# Reading a minibinder's interface with an actinomycete ferredoxin

A leucine stands out from a helix of the target, a ferredoxin from Actinomycetes, offering a hydrophobic side chain between a serine and a histidine. Beyond it, a glycine-containing loop leads to more nonpolar surface. The binder is an 89-residue minibinder.

Target sequence: MAPQGMTKAVMDRAITDALECLRICEETLSYCLHQGGRHVEAEHIKLMVDCAAICRTAAAFMARGSRFNAEISRICAQICQACAVDCAQFSGDEQMMRCAEQCRRCADSCTQMAAVAV

Starting binder: GPLVRKGLKQPPDSKVYIAQVAVDTFELTQDVEYLDIAVEALEAAIEGYAEIGNGEANAGRAAALARLDEVKAYRDREKREQRRRNGDA

The two are predicted to dock like this:
């Protein structure tokens, strides 16, 4: 187990990153609905919806000090990583690139959270 | 560019799903434009079912047509209600 102060810092960062990821995924979902075309491919939209949902849940679990933080953070990291890869495929789309970057940040933070929560 | 094509060719069941996501987004935002998006997605789904033309697709087309009528009626009612609220202010 990492030192107690380091664990708190890791958790606080993961909460912040997850909440920001939730926000940008919801904004980007609305953006995609307006764009149409490739932006509304069902597998892409499902992943956006899943990413927003898991980020919301993970942030709540971490804030509450849930005994399930390692598990929820691990799943959150996996989904955010997949979402980042998916969003990054929209070359030249500034909104999608911002979403991809935040999803990468959240995936990294949740990976670190899962490691220290064990 | 050429990547728009992939979104336009998705199965009609997937377009029905997108329509539902748009209806859900309307519920959360109250922006009736999302119901316009849902209508467009359902129209595209109906066209996709017609292109397939088998028994399962014909059943899907019939269900999507009924849903389209529902969403159009919902949209029209919501647009009238919002004008009434705005006019009552």
């Amino acid at each position: 187990m990492a030192p107690q102060g380091m664990t708190k810092a890791v958790m606080d960062r993961a909460i912040t990153d997850a909440l920001e990821c939730l926000r940008i995924c919801e904004e980007t979902l609305s953006y995609c609905l307006h764009q149409g075309g490739r932006h509304v491919e069902a597998e892409h939209i499902k992943l956006m919806v899943d990413c927003a949902a898991i980020c919301r849940t993970a942030a709540a679990f971490m804030a509450r000090g849930s005994r399930f933080n390692a598990e929820i953070s691990r799943i959150c990291a996996q989904i955010c990583q997949a979402c980042a890869v998916d969003c990054a495929q929209f070359s030249g789309d500034e909104q999608m690139m911002r979403c991809a970057e935040q999803c990468r940040r959240c995936a990294d933070s949740c990976t670190q959270m899962a490691a220290v929560a064990v | 560019g050429p990547l728009v094509r992939k979104g336009l060719k998705q199965p009609p069941d997937s377009k029905v799903y997108i329509a539902q996501v748009a209806v859900d987004t309307f519920e959360l935002t109250q922006d009736v434009e999302y119901l316009d998006i849902a209508v467009e997605a359902l129209e595209a789904a109906i066209e996709g079912y017609a292109e397939i033309g088998n028994g399962e697709a014909n059943a899907g087309r019939a269900a999507a047509l009924a849903r389209l009528d529902e969403v159009k009626a919902y949209r029209d009612r919501e647009k009238r209600e919002q004008r009434r609220r705005n006019g009552d202010a």

Every binding verdict here is computed from a predicted structure, and nothing is measured.

At the start, binder Val21 and Thr25 on helix 1 and Tyr34 and Ile37 on helix 2 surround that leucine, target Leu33. Binder Tyr17 and Ile18 lie against target Ala42 and Ile45, while binder Gln10 hydrogen-bonds to the target backbone at Val40 and Ala42. Each variant is made from the best design so far and compared with it.

## Helix 1 and the N-terminal loop

Binder Thr25, on helix 1, rests against target Leu33. How does p.Thr25Gln alter the way the binder recognises the target?

Prediction: Recognition improves, and this variant becomes the best design so far. Gln25 keeps target Leu33, reaches Leu29 and hydrogen-bonds to Ser30, probably helped by its greater length and polar tip. Binder Leu8 also gains contact with target Gly37, and binder Tyr34 with target Ser30.

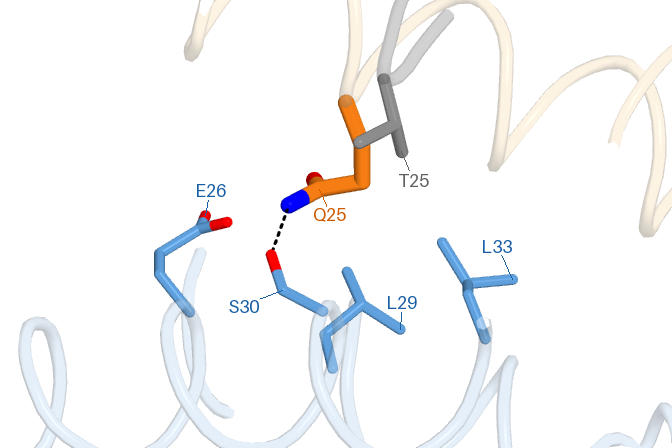
The p.Thr25Gln swap, with the old side chain gray, the new one orange, and target Glu26, Leu29, Ser30 and Leu33 blue. Dashes in these pictures mark polar contacts in a single prediction; the text follows the consensus of the predictions, so the two can differ.

Leu3, in the binder's N-terminal loop, only grazes target His34, Gln35 and Gly36. Should p.Leu3Asn go into an affinity-maturation round?

Prediction: It is optional, as modelled binding seems unaffected, and it is not carried forward. Asn3 has no lasting target contact, and binder Leu8 leaves target Gly37. Neither loss appears to matter much.

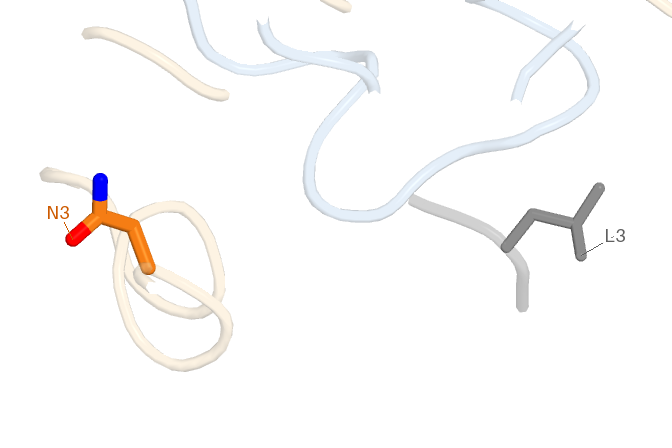
The p.Leu3Asn swap, with the old binder overlaid on the new pose and no target residue near enough to draw.

Binder Tyr17, on helix 1, lies against target Ile45 and Lys46. Does binding go down after p.Tyr17Val?

Prediction: No, computed binding stays level, and tyrosine is retained. Val17 touches only target Lys46, while binder Leu8 loses target Gly37 and binder Val21 loses target Leu33. The aromatic ring seems dispensable here.

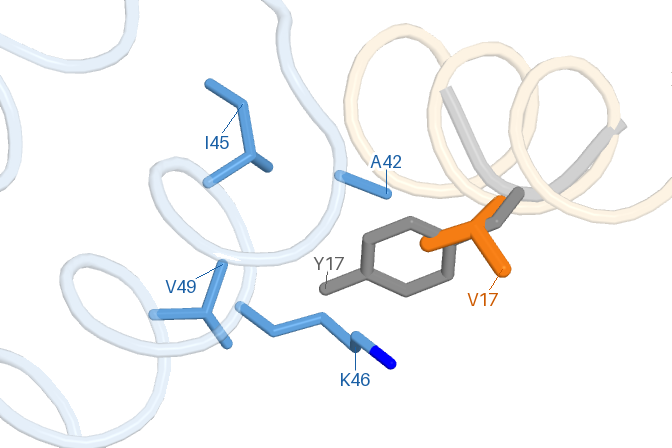
The p.Tyr17Val swap beside target Ala42, Ile45, Lys46 and Val49.

The p.Tyr17Trp swap enlarges that same ring beside target Ile45 and Lys46. True or false: this variant and the best design so far bind about equally?

Prediction: False; the variant is expected to bind worse and is dropped. Trp17 keeps both contacts and adds target Ala42, while binder Leu8 loses target Gly37. The contacts do not explain the decline, though the larger ring may fit awkwardly.

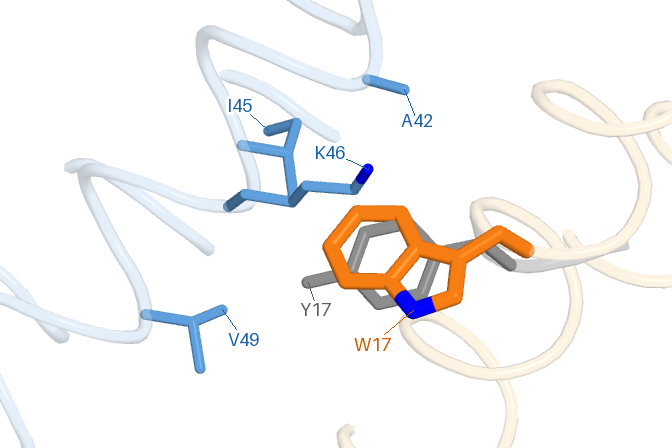
The p.Tyr17Trp swap beside target Ala42, Ile45, Lys46 and Val49.

Binder Gln25 touches target Leu29 and Leu33 and hydrogen-bonds to Ser30. What happens to binding if p.Gln25His is introduced?

Prediction: Modelled binding decreases sharply, so glutamine stays. His25 meets the same residues and keeps the hydrogen bond, but binder Tyr34 loses its own hydrogen bond and packing with target Ser30, and binder Leu8 loses target Gly37. A rigid ring may disturb neighbours that a flexible amide accommodates.

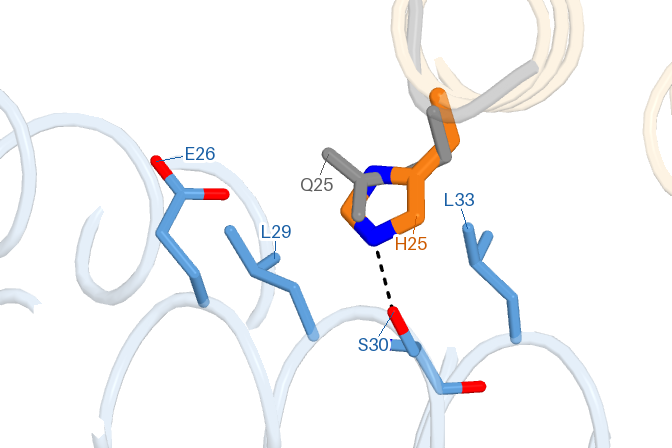
The p.Gln25His swap with target Glu26, Leu29, Ser30 and Leu33.

## The nonpolar face of the two helices

Binder Ile18, on helix 1, sits against target Val40 and Ile45. Is the p.Ile18Val variant a weaker or stronger partner for the target?

Prediction: Much weaker, the computation suggests, and it is set aside. The binder cannot be placed reliably, so there are no new contacts to read. Valine is only one carbon smaller, which hints that this spot needs to be filled closely.

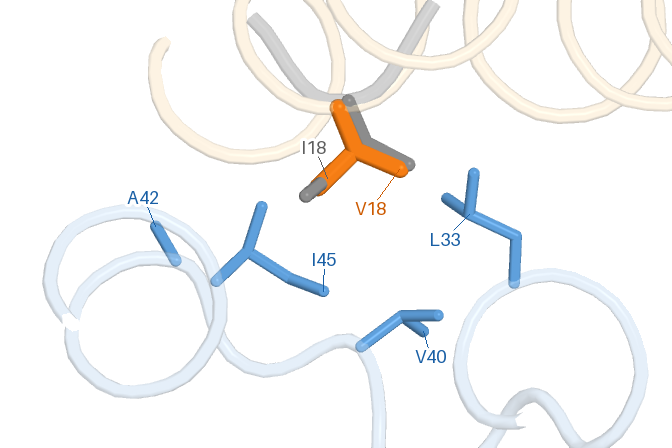
The p.Ile18Val swap with target Leu33, Val40, Ala42 and Ile45.

One turn along, binder Val21 contacts target Leu29, Leu33 and Ile45. How does p.Val21Ala alter recognition of the target?

Prediction: Recognition is essentially unchanged, and valine remains. Ala21 merely brushes target Leu33 and Ile45, while binder Tyr34 gains a hydrogen bond to target His34. Either valine's packing contributes little or the new bond offsets its loss.

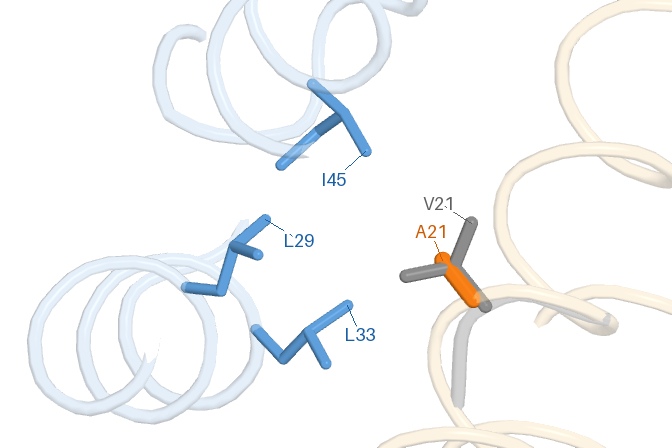
The p.Val21Ala swap facing target Leu29, Leu33 and Ile45.

The p.Val21Met swap puts a longer side chain where valine meets target Leu29, Leu33 and Ile45. Does it belong in an affinity-maturation round?

Prediction: No; it seems to undermine modelled binding severely and is discarded. No dependable bound arrangement emerges. Since alanine is tolerated, the likely problem is too little room for methionine.

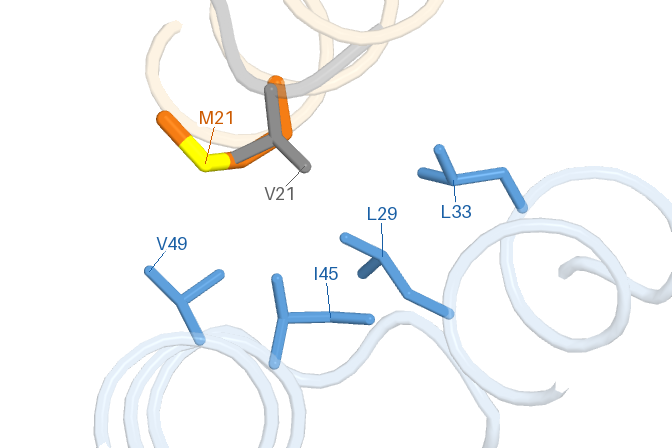
The p.Val21Met swap facing target Leu29, Leu33, Ile45 and Val49.

On helix 2, binder Ile37 leans on target Leu33. After p.Ile37Ser, does binding go down?

Prediction: Yes, predicted binding falls steeply, and isoleucine is kept. The variant's position on the target becomes uncertain. Small, polar serine probably cannot supply the hydrophobic cover that the target leucine needs.

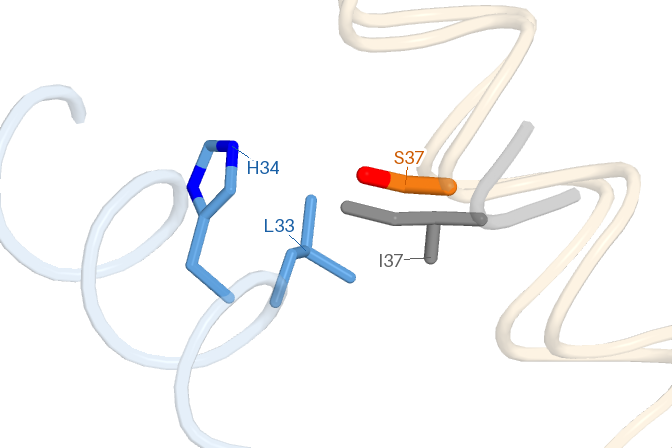
The p.Ile37Ser swap near target Leu33 and His34.

The p.Gln25Leu swap makes a nonpolar residue of the glutamine that spans target Leu29, Ser30 and Leu33. True or false: the variant binds about as well as the best design so far?

Prediction: False; it is expected to bind far worse and is not kept. No convincing complex forms in the model. Leucine cannot hydrogen-bond to target Ser30, but the starting threonine docks without that bond, so leucine's branched bulk may also be at fault.

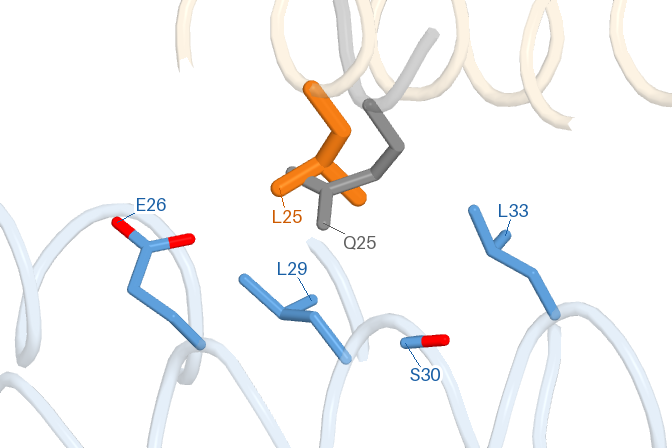
The p.Gln25Leu swap with target Glu26, Leu29, Ser30 and Leu33.

## Around the target's His34-to-Glu41 stretch

Binder Lys15, on helix 1, makes no consistent contact with the target. Suppose p.Lys15Trp is introduced: what happens to binding?

Prediction: Computed binding increases greatly, making this the best design so far. Trp15 settles against target Val40. Binder Val4 gains a backbone-to-backbone hydrogen bond with target Gly37, and binder Lys6 lies against target Gln35 and bonds to its backbone, although binder Glu33 loses its hydrogen bond to target His34. The broad indole plausibly buries the target valine and helps seat the binder's loop.

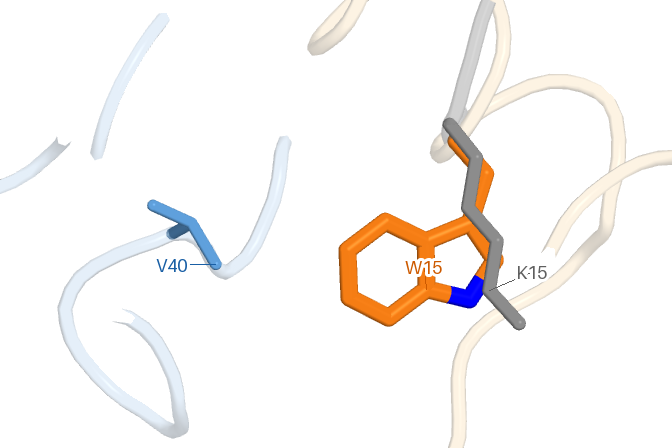
The p.Lys15Trp swap next to target Val40.

In this design, binder Leu3 just skims target Gln35 and Gly36. Is the p.Leu3Phe variant a weaker or stronger partner?

Prediction: Apparently neither, so leucine stays. Phe3 skims the same two residues. Together with the asparagine result, this suggests a position too peripheral for its chemistry to count.

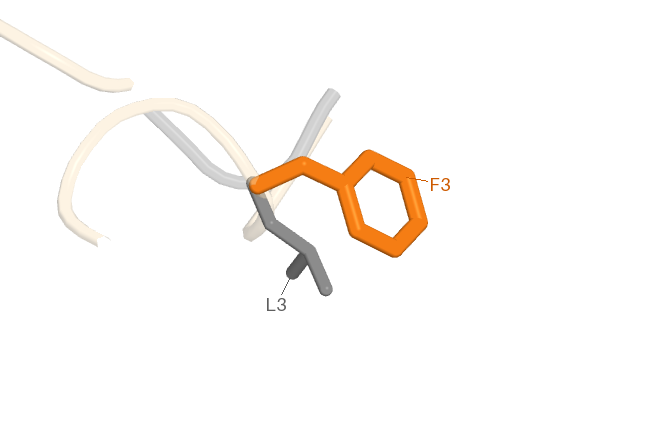
The p.Leu3Phe swap, with no target residue close enough to show.

Binder Tyr34, on helix 2, hydrogen-bonds to target Ser30 and covers target Leu33 and His34. How does p.Tyr34Leu change recognition?

Prediction: Recognition improves, and the variant becomes the best design so far. Binder Leu34 keeps the packing without the hydrogen bond. On helix 1, Gln25 bonds to the backbone of target Glu26, Ala22 meets target Leu33, Val21 trades target Leu33 for Val49, and Tyr17 loses target Ala42. The smaller hydrophobic side chain may let the helices settle more favorably.

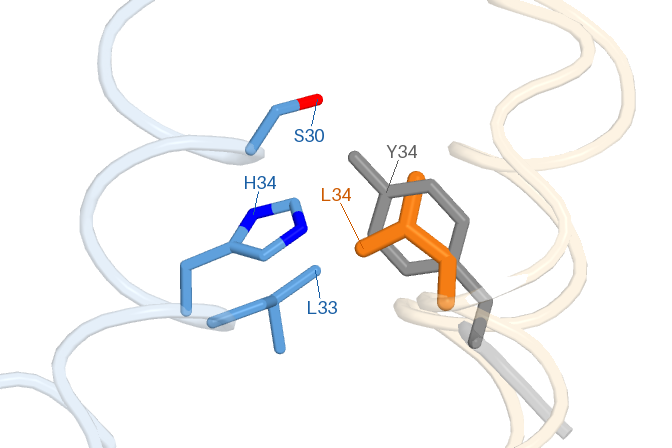
The p.Tyr34Leu swap with target Ser30, Leu33 and His34.

Binder Ile18 still rests on target Val40 and Ile45. Should p.Ile18Phe go forward for affinity maturation?

Prediction: No; it seems to weaken modelled binding greatly, and isoleucine stays. Phe18 keeps target Val40 but exchanges Ile45 for Leu33. Binder Val21 gains target Leu29 and Leu33, yet binder Val4, Tyr17 and Ala22 lose target Val40, Ile45 and Leu33, respectively. With valine also faring badly, the site appears to select for isoleucine's size and shape.

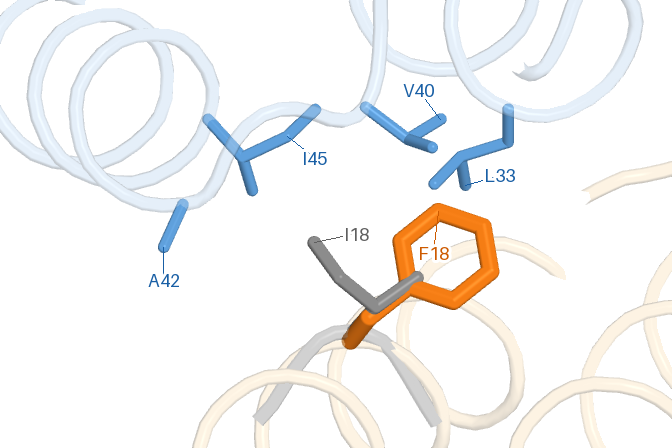
The p.Ile18Phe swap with target Leu33, Val40, Ala42 and Ile45.

Leu8, in the binder's loop, lies across target Gly37, Val40 and Glu41. Does binding drop after p.Leu8Phe?

Prediction: No, predicted binding holds level, and the swap is not adopted. Phe8 keeps target Gly37 and Glu41 and touches Arg38 in place of Val40. This looks like an even exchange on a surface with room for either side chain.

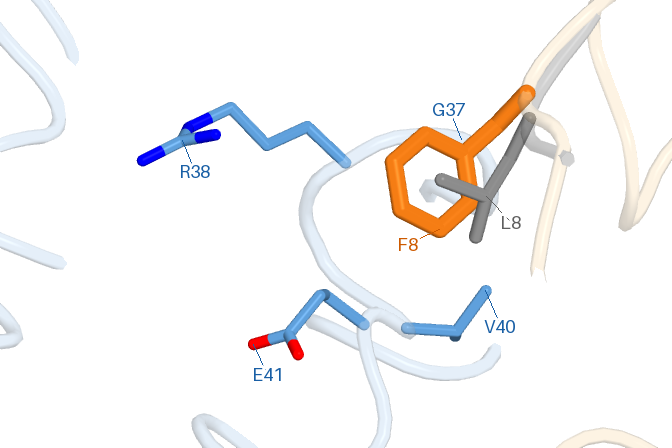
The p.Leu8Phe swap along target Gly37, Arg38, Val40 and Glu41.

## Helical contacts with target Ile45 and Leu33

The p.Tyr17Phe swap removes the hydroxyl from the binder ring that touches target Ile45 and Lys46. True or false: this variant and the best design so far bind about equally?

Prediction: True, they are expected to bind about equally, and tyrosine remains. Phe17 holds both contacts, so the hydroxyl appears to add little.

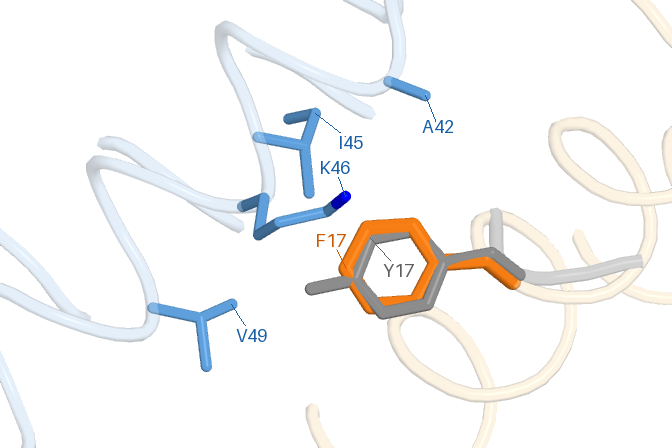
The p.Tyr17Phe swap beside target Ala42, Ile45, Lys46 and Val49.

Binder Ile37 now contacts both target Leu33 and His34. If p.Ile37Val is introduced, what happens to binding?

Prediction: Computed binding stays put, as does the best design so far. Val37 touches only target Leu33, and binder Lys6 loses its packing against target Gln35. Unlike serine, valine presumably offers enough nonpolar surface to cover the leucine.

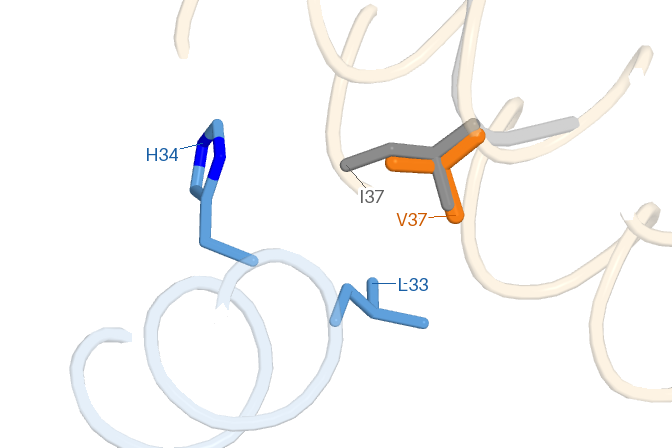
The p.Ile37Val swap near target Leu33 and His34.

Binder Val21 now sits against target Ile45 and Val49. Does p.Val21Thr make a weaker or stronger partner?

Prediction: Neither, it appears, and valine is retained. Thr21 keeps only target Ile45. Threonine is close to valine in size, and alongside alanine and methionine its result suggests that compactness matters more here than strict hydrophobicity.

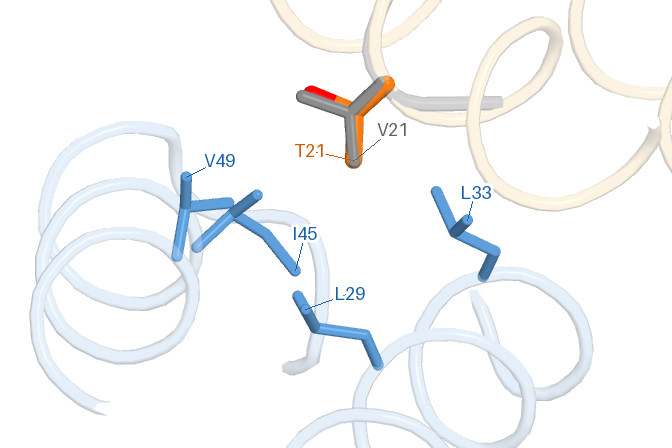
The p.Val21Thr swap facing target Leu29, Leu33, Ile45 and Val49.

## The whole interface

The best design overall carries p.Thr25Gln, p.Lys15Trp and p.Tyr34Leu. It is predicted to bind far better than the start, and its interface is modelled with confidence.

Final binder: GPLVRKGLKQPPDSWVYIAQVAVDQFELTQDVELLDIAVEALEAAIEGYAEIGNGEANAGRAAALARLDEVKAYRDREKREQRRRNGDA

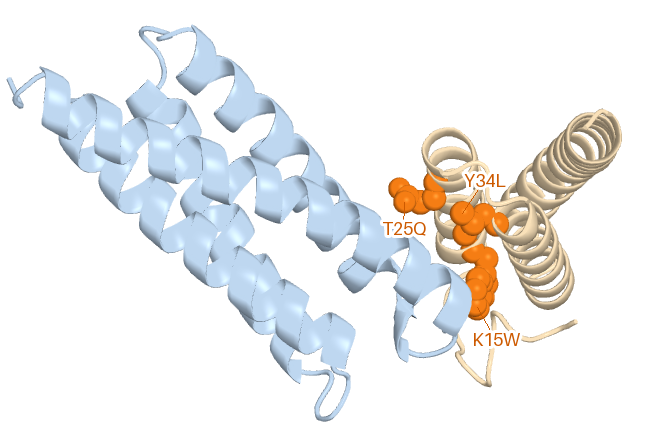
The final complex, with the target pale blue, the binder pale orange and the side chains that differ from the start as orange spheres.

The predictions favor close hydrophobic cover of two target patches. Around target Leu33 and His34, they prefer leucine to tyrosine at binder position 34 and accept isoleucine or valine at 37. Binder position 25 does best with glutamine, which lies along target Leu29 and Leu33 while hydrogen-bonding to Ser30 and the Glu26 backbone. Around target Val40 and Ile45, they favor isoleucine at binder position 18 and tryptophan at 15.

Hydrogen bonds border these patches: binder Val4, Lys6 and Gln10 engage the target backbone, and binder Asp31 engages target His34, although no variant tests those positions. Binder positions 3 and 8 tolerate the swaps tried, 17 accepts tyrosine, phenylalanine or valine, and 21 accepts a compact valine, alanine or threonine.

The predictions disfavor extra bulk in the form of tryptophan at binder position 17 or methionine at 21, a smaller valine or larger phenylalanine at 18, histidine or leucine at 25, and small, polar serine at 37.